# Shaping a minibinder against ribosomal protein L7Ae

The starting design is an 86-residue minibinder that lays two helices against ribosomal protein L7Ae from Pseudobutyrivibrio. All structures and binding outcomes described here are computed, not measured.

Target sequence: MAVDKGLNMISMAMKAGRLVSGEFACEQAIKDGVGELCIVATDASDNTKKSFSNSCEFYDVKYVEYGTKESLGHAIGKEYRASIVVCDENLSLSILDKILK

Starting design: QLEELYRRTPEVVERFREPRQEFREILREFLERLKRMREAGASPEDLRAHAARFAAFNAGSNVVLDEFRFQMRSLRRRIDEAKARQ

Predicted structure:
Amino acid sequence: MAVDKGLNMISMAMKAGRLVSGEFACEQAIKDGVGELCIVATDASDNTKKSFSNSCEFYDVKYVEYGTKESLGHAIGKEYRASIVVCDENLSLSILDKILK
Amino acid sequence: QLEELYRRTPEVVERFREPRQEFREILREFLERLKRMREAGASPEDLRAHAARFAAFNAGSNVVLDEFRFQMRSLRRRIDEAKARQ
């Protein structure tokens, strides 16, 4: 359908090596202070959303829900991903600008 | 020991919250101005000058962010070590 600029920028962040995905890697990035933006798929389980939302609040990481497990996965070259963490300040602000509009 | 390490983590987060937020706000303003300059047809020379001014700011701000990350990694490492001794 229409080009999703937020997902395109997520793809760019992955190609630049500025993004991690998967529950363990995302939690580590949040806890180590390198995570800048945590994105959880809107169709992720309530437990997954609650876990990442709580961690992000505790560690002062921006948290948003966006896309689906399928769309987030496809943006980074995977089939499905419930969560990703962007580890770059510039890319995080740019992605937020695209997904919050 | 483990209890104290968990107590110190939110203290580090809180200590760095405001300077980290200030950096993000300034970065947002820089990116927004750069976007407006491009839309108005600013010359490559003007765009480079704007980026150069931000680079000086960014270098100073990165010291604070690097210290935050160092302290968070240090706490995480000590927590992992304390758990391993349990």

On the binder's first helix, T9, P10 and V13 meet the target's aromatic pair, F58 and Y59. Binder R17 and R20 form salt bridges with target D60, and R24 with target E36, while F23, L27 and L31 cover the patch around target E89, N90 and L93. On the second helix, F68, R69, M72, R73 and R76 follow the target from K31 to V34, with R69 also pairing with target E36 and E89.

Each design carries one or more swaps and is compared with the baseline, the best design up to that point.

## The aromatic pair and the loop around target G33

The first design carries V13I, and the predicted call is greatly enhanced binding. Like valine, isoleucine rests against target Y59, but its extra carbon probably fills the space beside the ring better. Binder R76 also gains contact with target Q28. V13I enters the baseline.

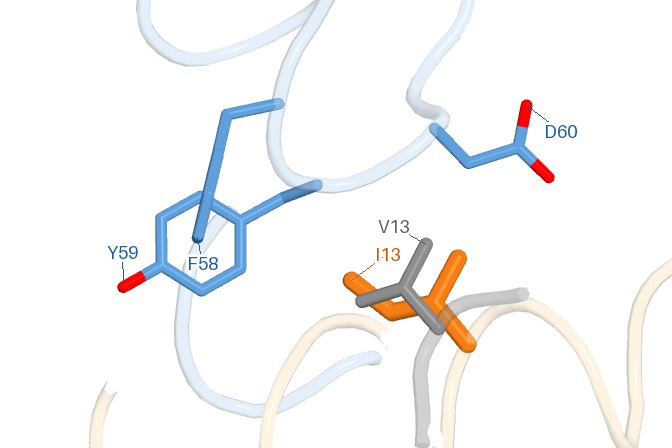
V13I beside target F58, Y59 and D60, with the old side chain gray, the new one orange and the target's residues blue. Throughout, dashed lines are the polar contacts of just the one model drawn; the text goes by what most predictions agree on, which may be fewer bonds.

F68S is predicted to render the binder far less potent. Phenylalanine lies over target G33, whereas the serine design cannot be placed reliably on the target. Glycine leaves its backbone exposed, a surface that a ring can cover and a small polar side chain probably cannot.

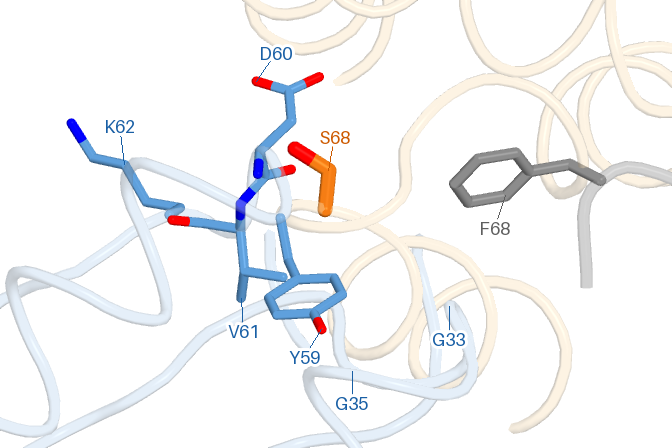
F68S overlaid on the earlier pose, near target G33, Y59 and D60.

R69K/R73N is flagged as probably much looser than the baseline. Binder R69 touches target G33 and V34 and pairs with E36, while R73 pairs with target D32. The swaps shorten one charged side chain and neutralize the other, leaving no dependable model of the complex. Their separate effects are unknown.

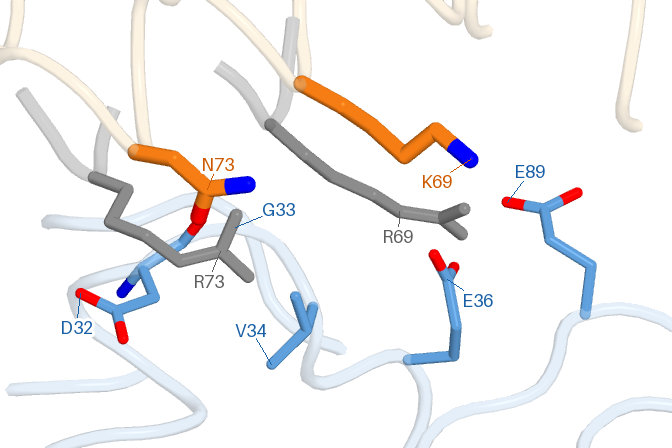
R69K/R73N overlaid on the earlier pose, near target D32, V34, E36 and E89.

With L27F/K35F/M72K installed, the design is expected to be a far inferior binder. In the baseline, L27 meets target E89 and L93, K35 has no steady partner, and M72 nestles among target D32, G33 and Y59. The new binding geometry is uncertain. Crowding at 27 or a charge in methionine's niche could be responsible.

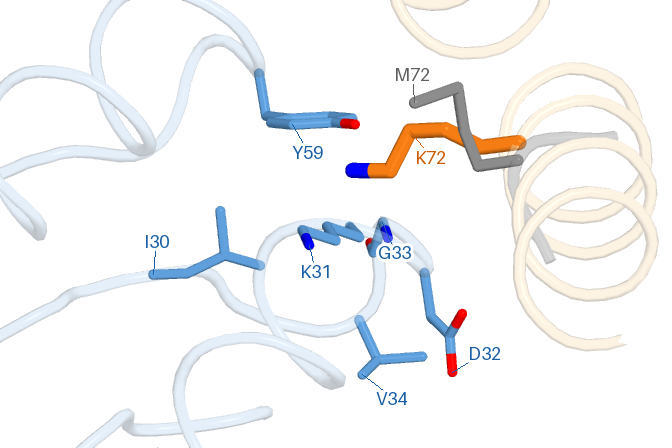
M72K overlaid on the earlier pose, near target D32, G33 and Y59.

Binding is evaluated for R73A, which hurts it severely in the prediction. Alanine only grazes target D32, giving up arginine's salt bridge and close packing, and binder R76 loses target Q28. This lone swap suggests that position 73 needs reach and positive charge.

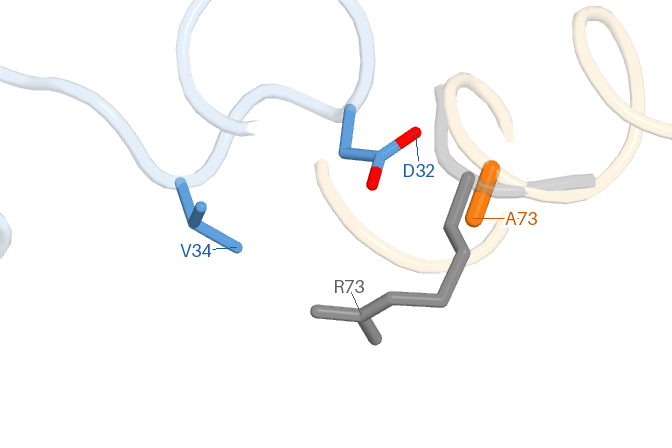
R73A beside target D32 and V34.

M72R/R76L brings a large predicted loss of affinity. It puts a charge where methionine meets target Y59, and removes an arginine that lies along target Q28 and K31 and pairs with D32. Either mismatch might explain why no trustworthy pose emerges.

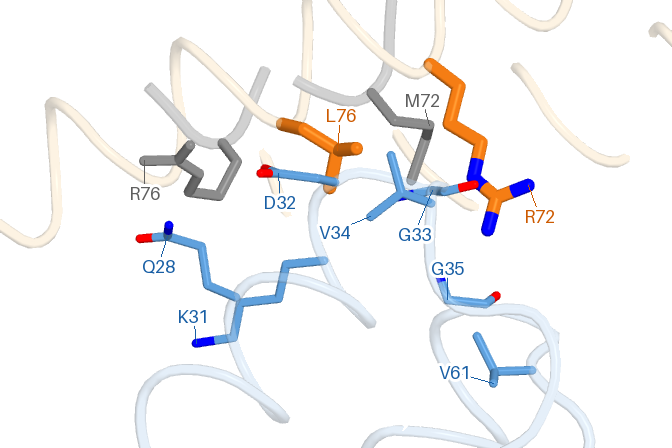
M72R/R76L overlaid on the earlier pose, near target Q28, K31, D32 and G33.

## Around target F58 and the acidic side chains

For P10K/E14A, the predicted call is enhanced binding. Lysine keeps proline's contact with target F58, and position 14 has no steady partner before or after. Elsewhere, binder Y6 reaches target F58, K35 pairs with target D97, and R76 hydrogen-bonds to target Q28. Replacing proline and adding alanine may both favor the helix, though neither is tested alone. Both swaps join the baseline.

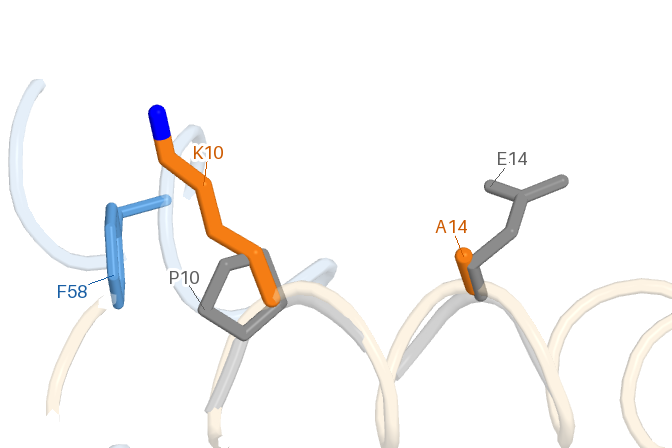
P10K/E14A beside target F58.

Q1N/N62Q/F68Y may render the binder more potent than this baseline. Tyrosine keeps a ring over target G33, Q62 brushes target E89, and position 1 stays out of contact. Binder R20 gains a hydrogen bond to the backbone of target D60, but I13 loses target D60, K35 its salt bridge, and R69 its backbone hydrogen bond to target G33. This mixed exchange does not clearly explain the gain. All three swaps are carried forward.

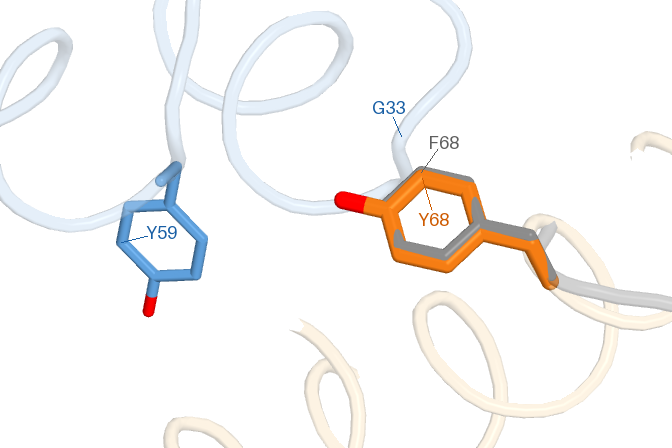
F68Y beside target G33 and Y59.

R69N/R73N is flagged as probably far looser. Binder R69 now lies on target V34 and pairs with E89, while R73 still pairs with target D32. Short, neutral asparagines can form neither salt bridge, a plausible reason that the design finds no reliable placement.

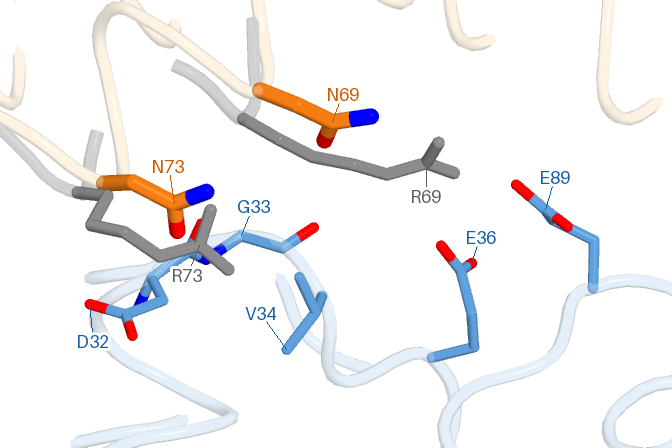
R69N/R73N overlaid on the earlier pose, near target D32, V34, E36 and E89.

With K10R installed, the design is expected to be an equivalent binder. Arginine keeps the contact with target F58 and adds a hydrogen bond to its backbone, while binder I13 regains target D60. Extra contacts need not mean a better design, and K10 stays.

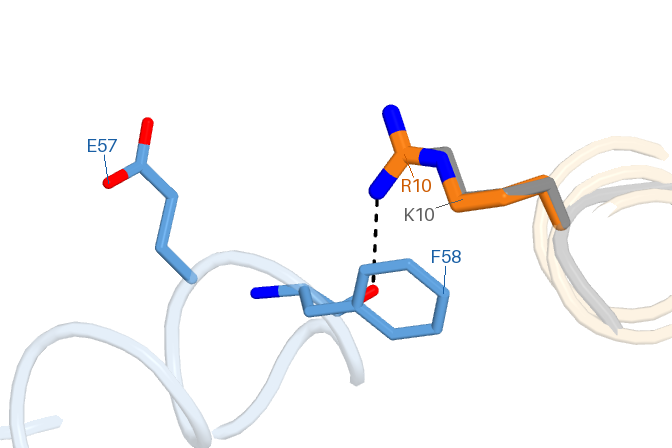
K10R beside target E57 and F58.

Evaluated together, T9M/L31S hurts predicted binding badly. Binder T9 fits against target F58 and Y59, and L31 against target N90 and L93, but the variant's pose is unresolved. Methionine may crowd the rings, or serine may leave the target's leucine uncovered.

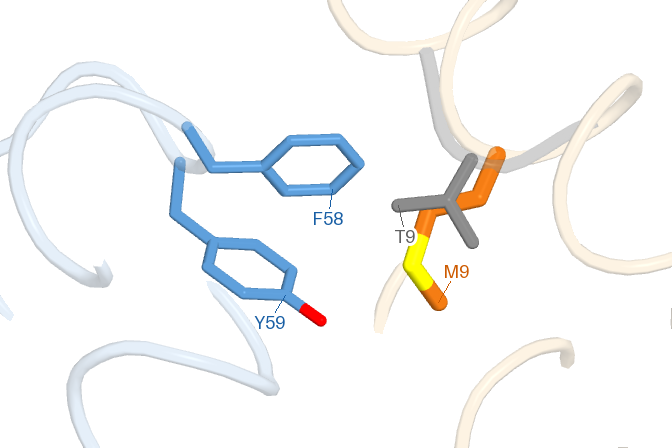
T9M beside target F58 and Y59.

K10H/L65Q/R76L gives a large predicted affinity loss. Histidine scarcely reaches target F58, and binder Y6 loses that ring. L76 touches target K31 and D32 but lacks arginine's salt bridge to D32 and hydrogen bond to Q28. Q65 turns a glancing contact with target E89 into a hydrogen bond, apparently too little compensation.

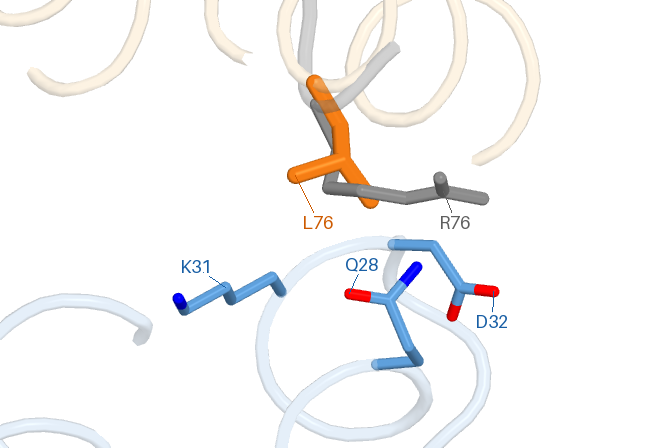
R76L beside target Q28, K31 and D32.

## The target L93 patch and its surroundings

For L27N/R28S, the predicted call is reduced binding. Asparagine hydrogen-bonds to target E89 and N90, replacing leucine's packing against E89 and L93. Serine hardly reaches target L93, which R28 covered, and binder F23 loses target E89. The patch seems to favor nonpolar cover over added hydrogen bonds.

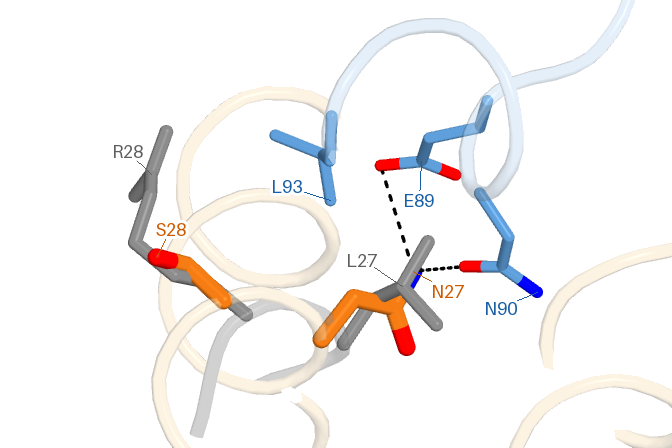
L27N/R28S beside target E89, N90 and L93.

K35E is predicted to leave the binder about equally potent. Neither side chain holds a steady target contact, which may explain why reversing the charge matters so little. The baseline keeps K35.

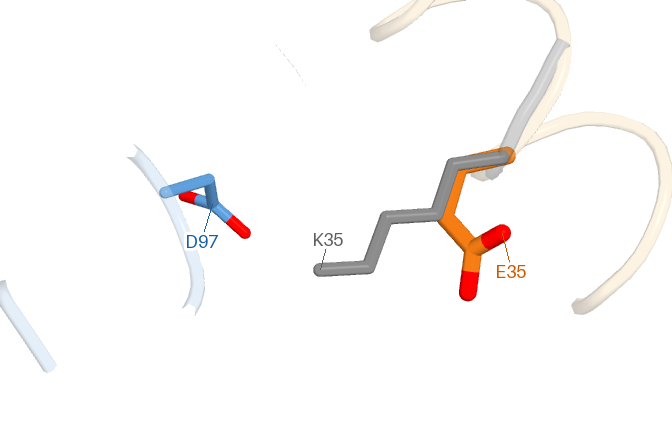
K35E near target D97.

R24K/Q62N is flagged as probably looser than the baseline. Lysine forms a salt bridge with target E36, where arginine only skimmed E36, D60 and L93, and N62 loses glutamine's faint contact with target E89. These contacts do not account for the decline.

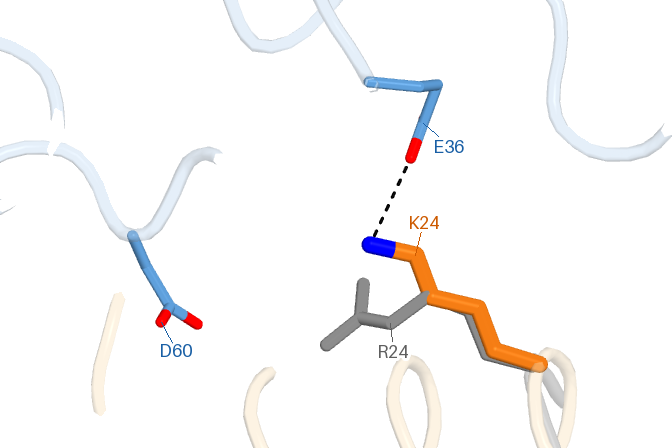
R24K beside target E36 and D60.

## Target D60 and the cleft between D32 and Y59

With R17K/R20F installed, the design is expected to be a far inferior binder. Both arginines form salt bridges with target D60, and R20 also hydrogen-bonds to its backbone. Lysine makes only fleeting contact and phenylalanine none that lasts, while binder I13, F23 and L27 each lose packing. Releasing D60 may loosen the whole helix.

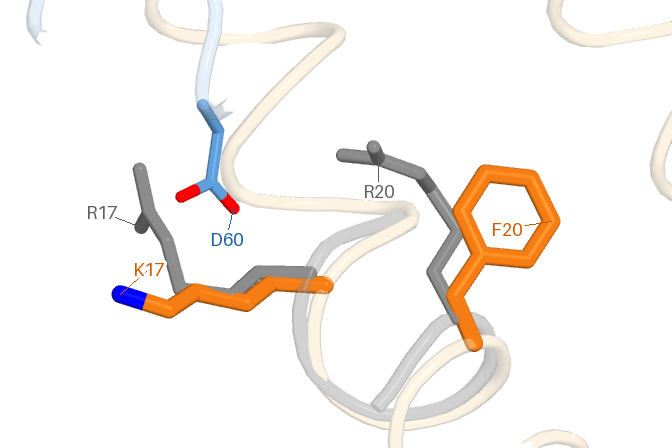
R17K/R20F beside target D60.

In the computed evaluation, I13A/M72Q hurts binding. Isoleucine's packing against target F58 and Y59 dwindles to light contact with F58 and D60. Glutamine merely brushes target D32 and Y59 and their neighbors, where methionine sat firmly. Binder R20 also loses its salt bridge to target D60. Thinner nonpolar cover around the rings is a likely cause.

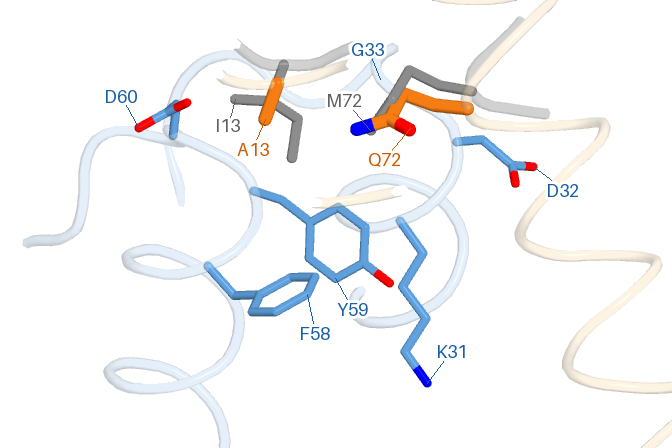
I13A/M72Q beside target D32, F58, Y59 and D60.

L31Y/M72H/R73H gives a large predicted loss of affinity, with no credible bound arrangement. Rings replace the leucine on target N90 and L93, the methionine between target D32 and Y59, and the arginine paired with D32. Poor fit or lost charge could explain this, but the swaps cannot be separated.

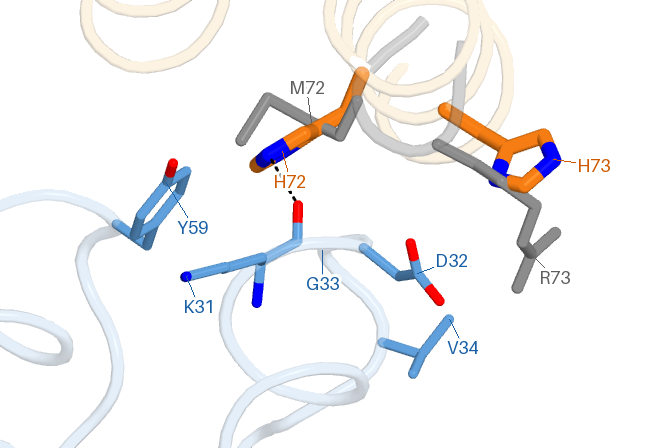
M72H/R73H overlaid on the earlier pose, near target D32, G33 and Y59.

## What the target asks of a binder

The best design overall carries Q1N/P10K/V13I/E14A/N62Q/F68Y. It is predicted to bind far better than the starting design, and its interface is modelled with confidence.

Final design: NLEELYRRTKEVIARFREPRQEFREILREFLERLKRMREAGASPEDLRAHAARFAAFNAGSQVVLDEYRFQMRSLRRRIDEAKARQ

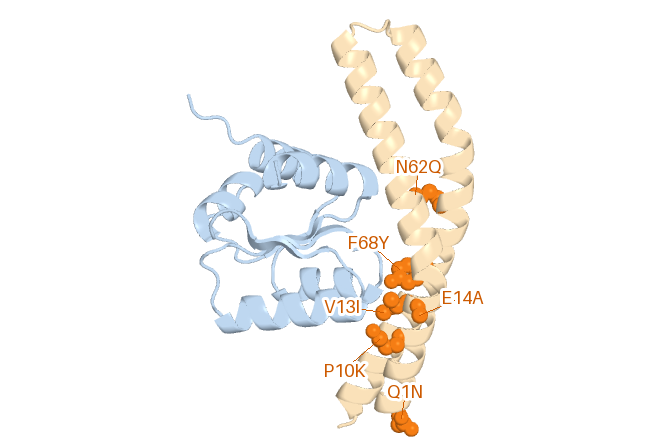
The whole final complex, with the target pale blue, the binder pale orange and the side chains that differ from the start as orange spheres.

The predictions favor close nonpolar cover of target F58 and Y59, with isoleucine at binder position 13, supported by Y6, T9 and either lysine or arginine at 10. They also favor an aromatic ring at binder 68 over target G33, and arginine at 73 against target D32.

On the less direct evidence of combined swaps, they favor arginines at binder 17 and 20 for target D60, at 69 for target E89 or E36, and at 76 for target Q28 and D32. Methionine suits binder 72, and leucines at 27 and 31 suit the target L93 patch. Binder position 35 tolerates either charge.

The changes to avoid are stripping away these arginines, shrinking the ring at 68, and trading fitted nonpolar side chains for small or polar ones. In these predictions, a new hydrogen bond or salt bridge does not by itself make a better binder.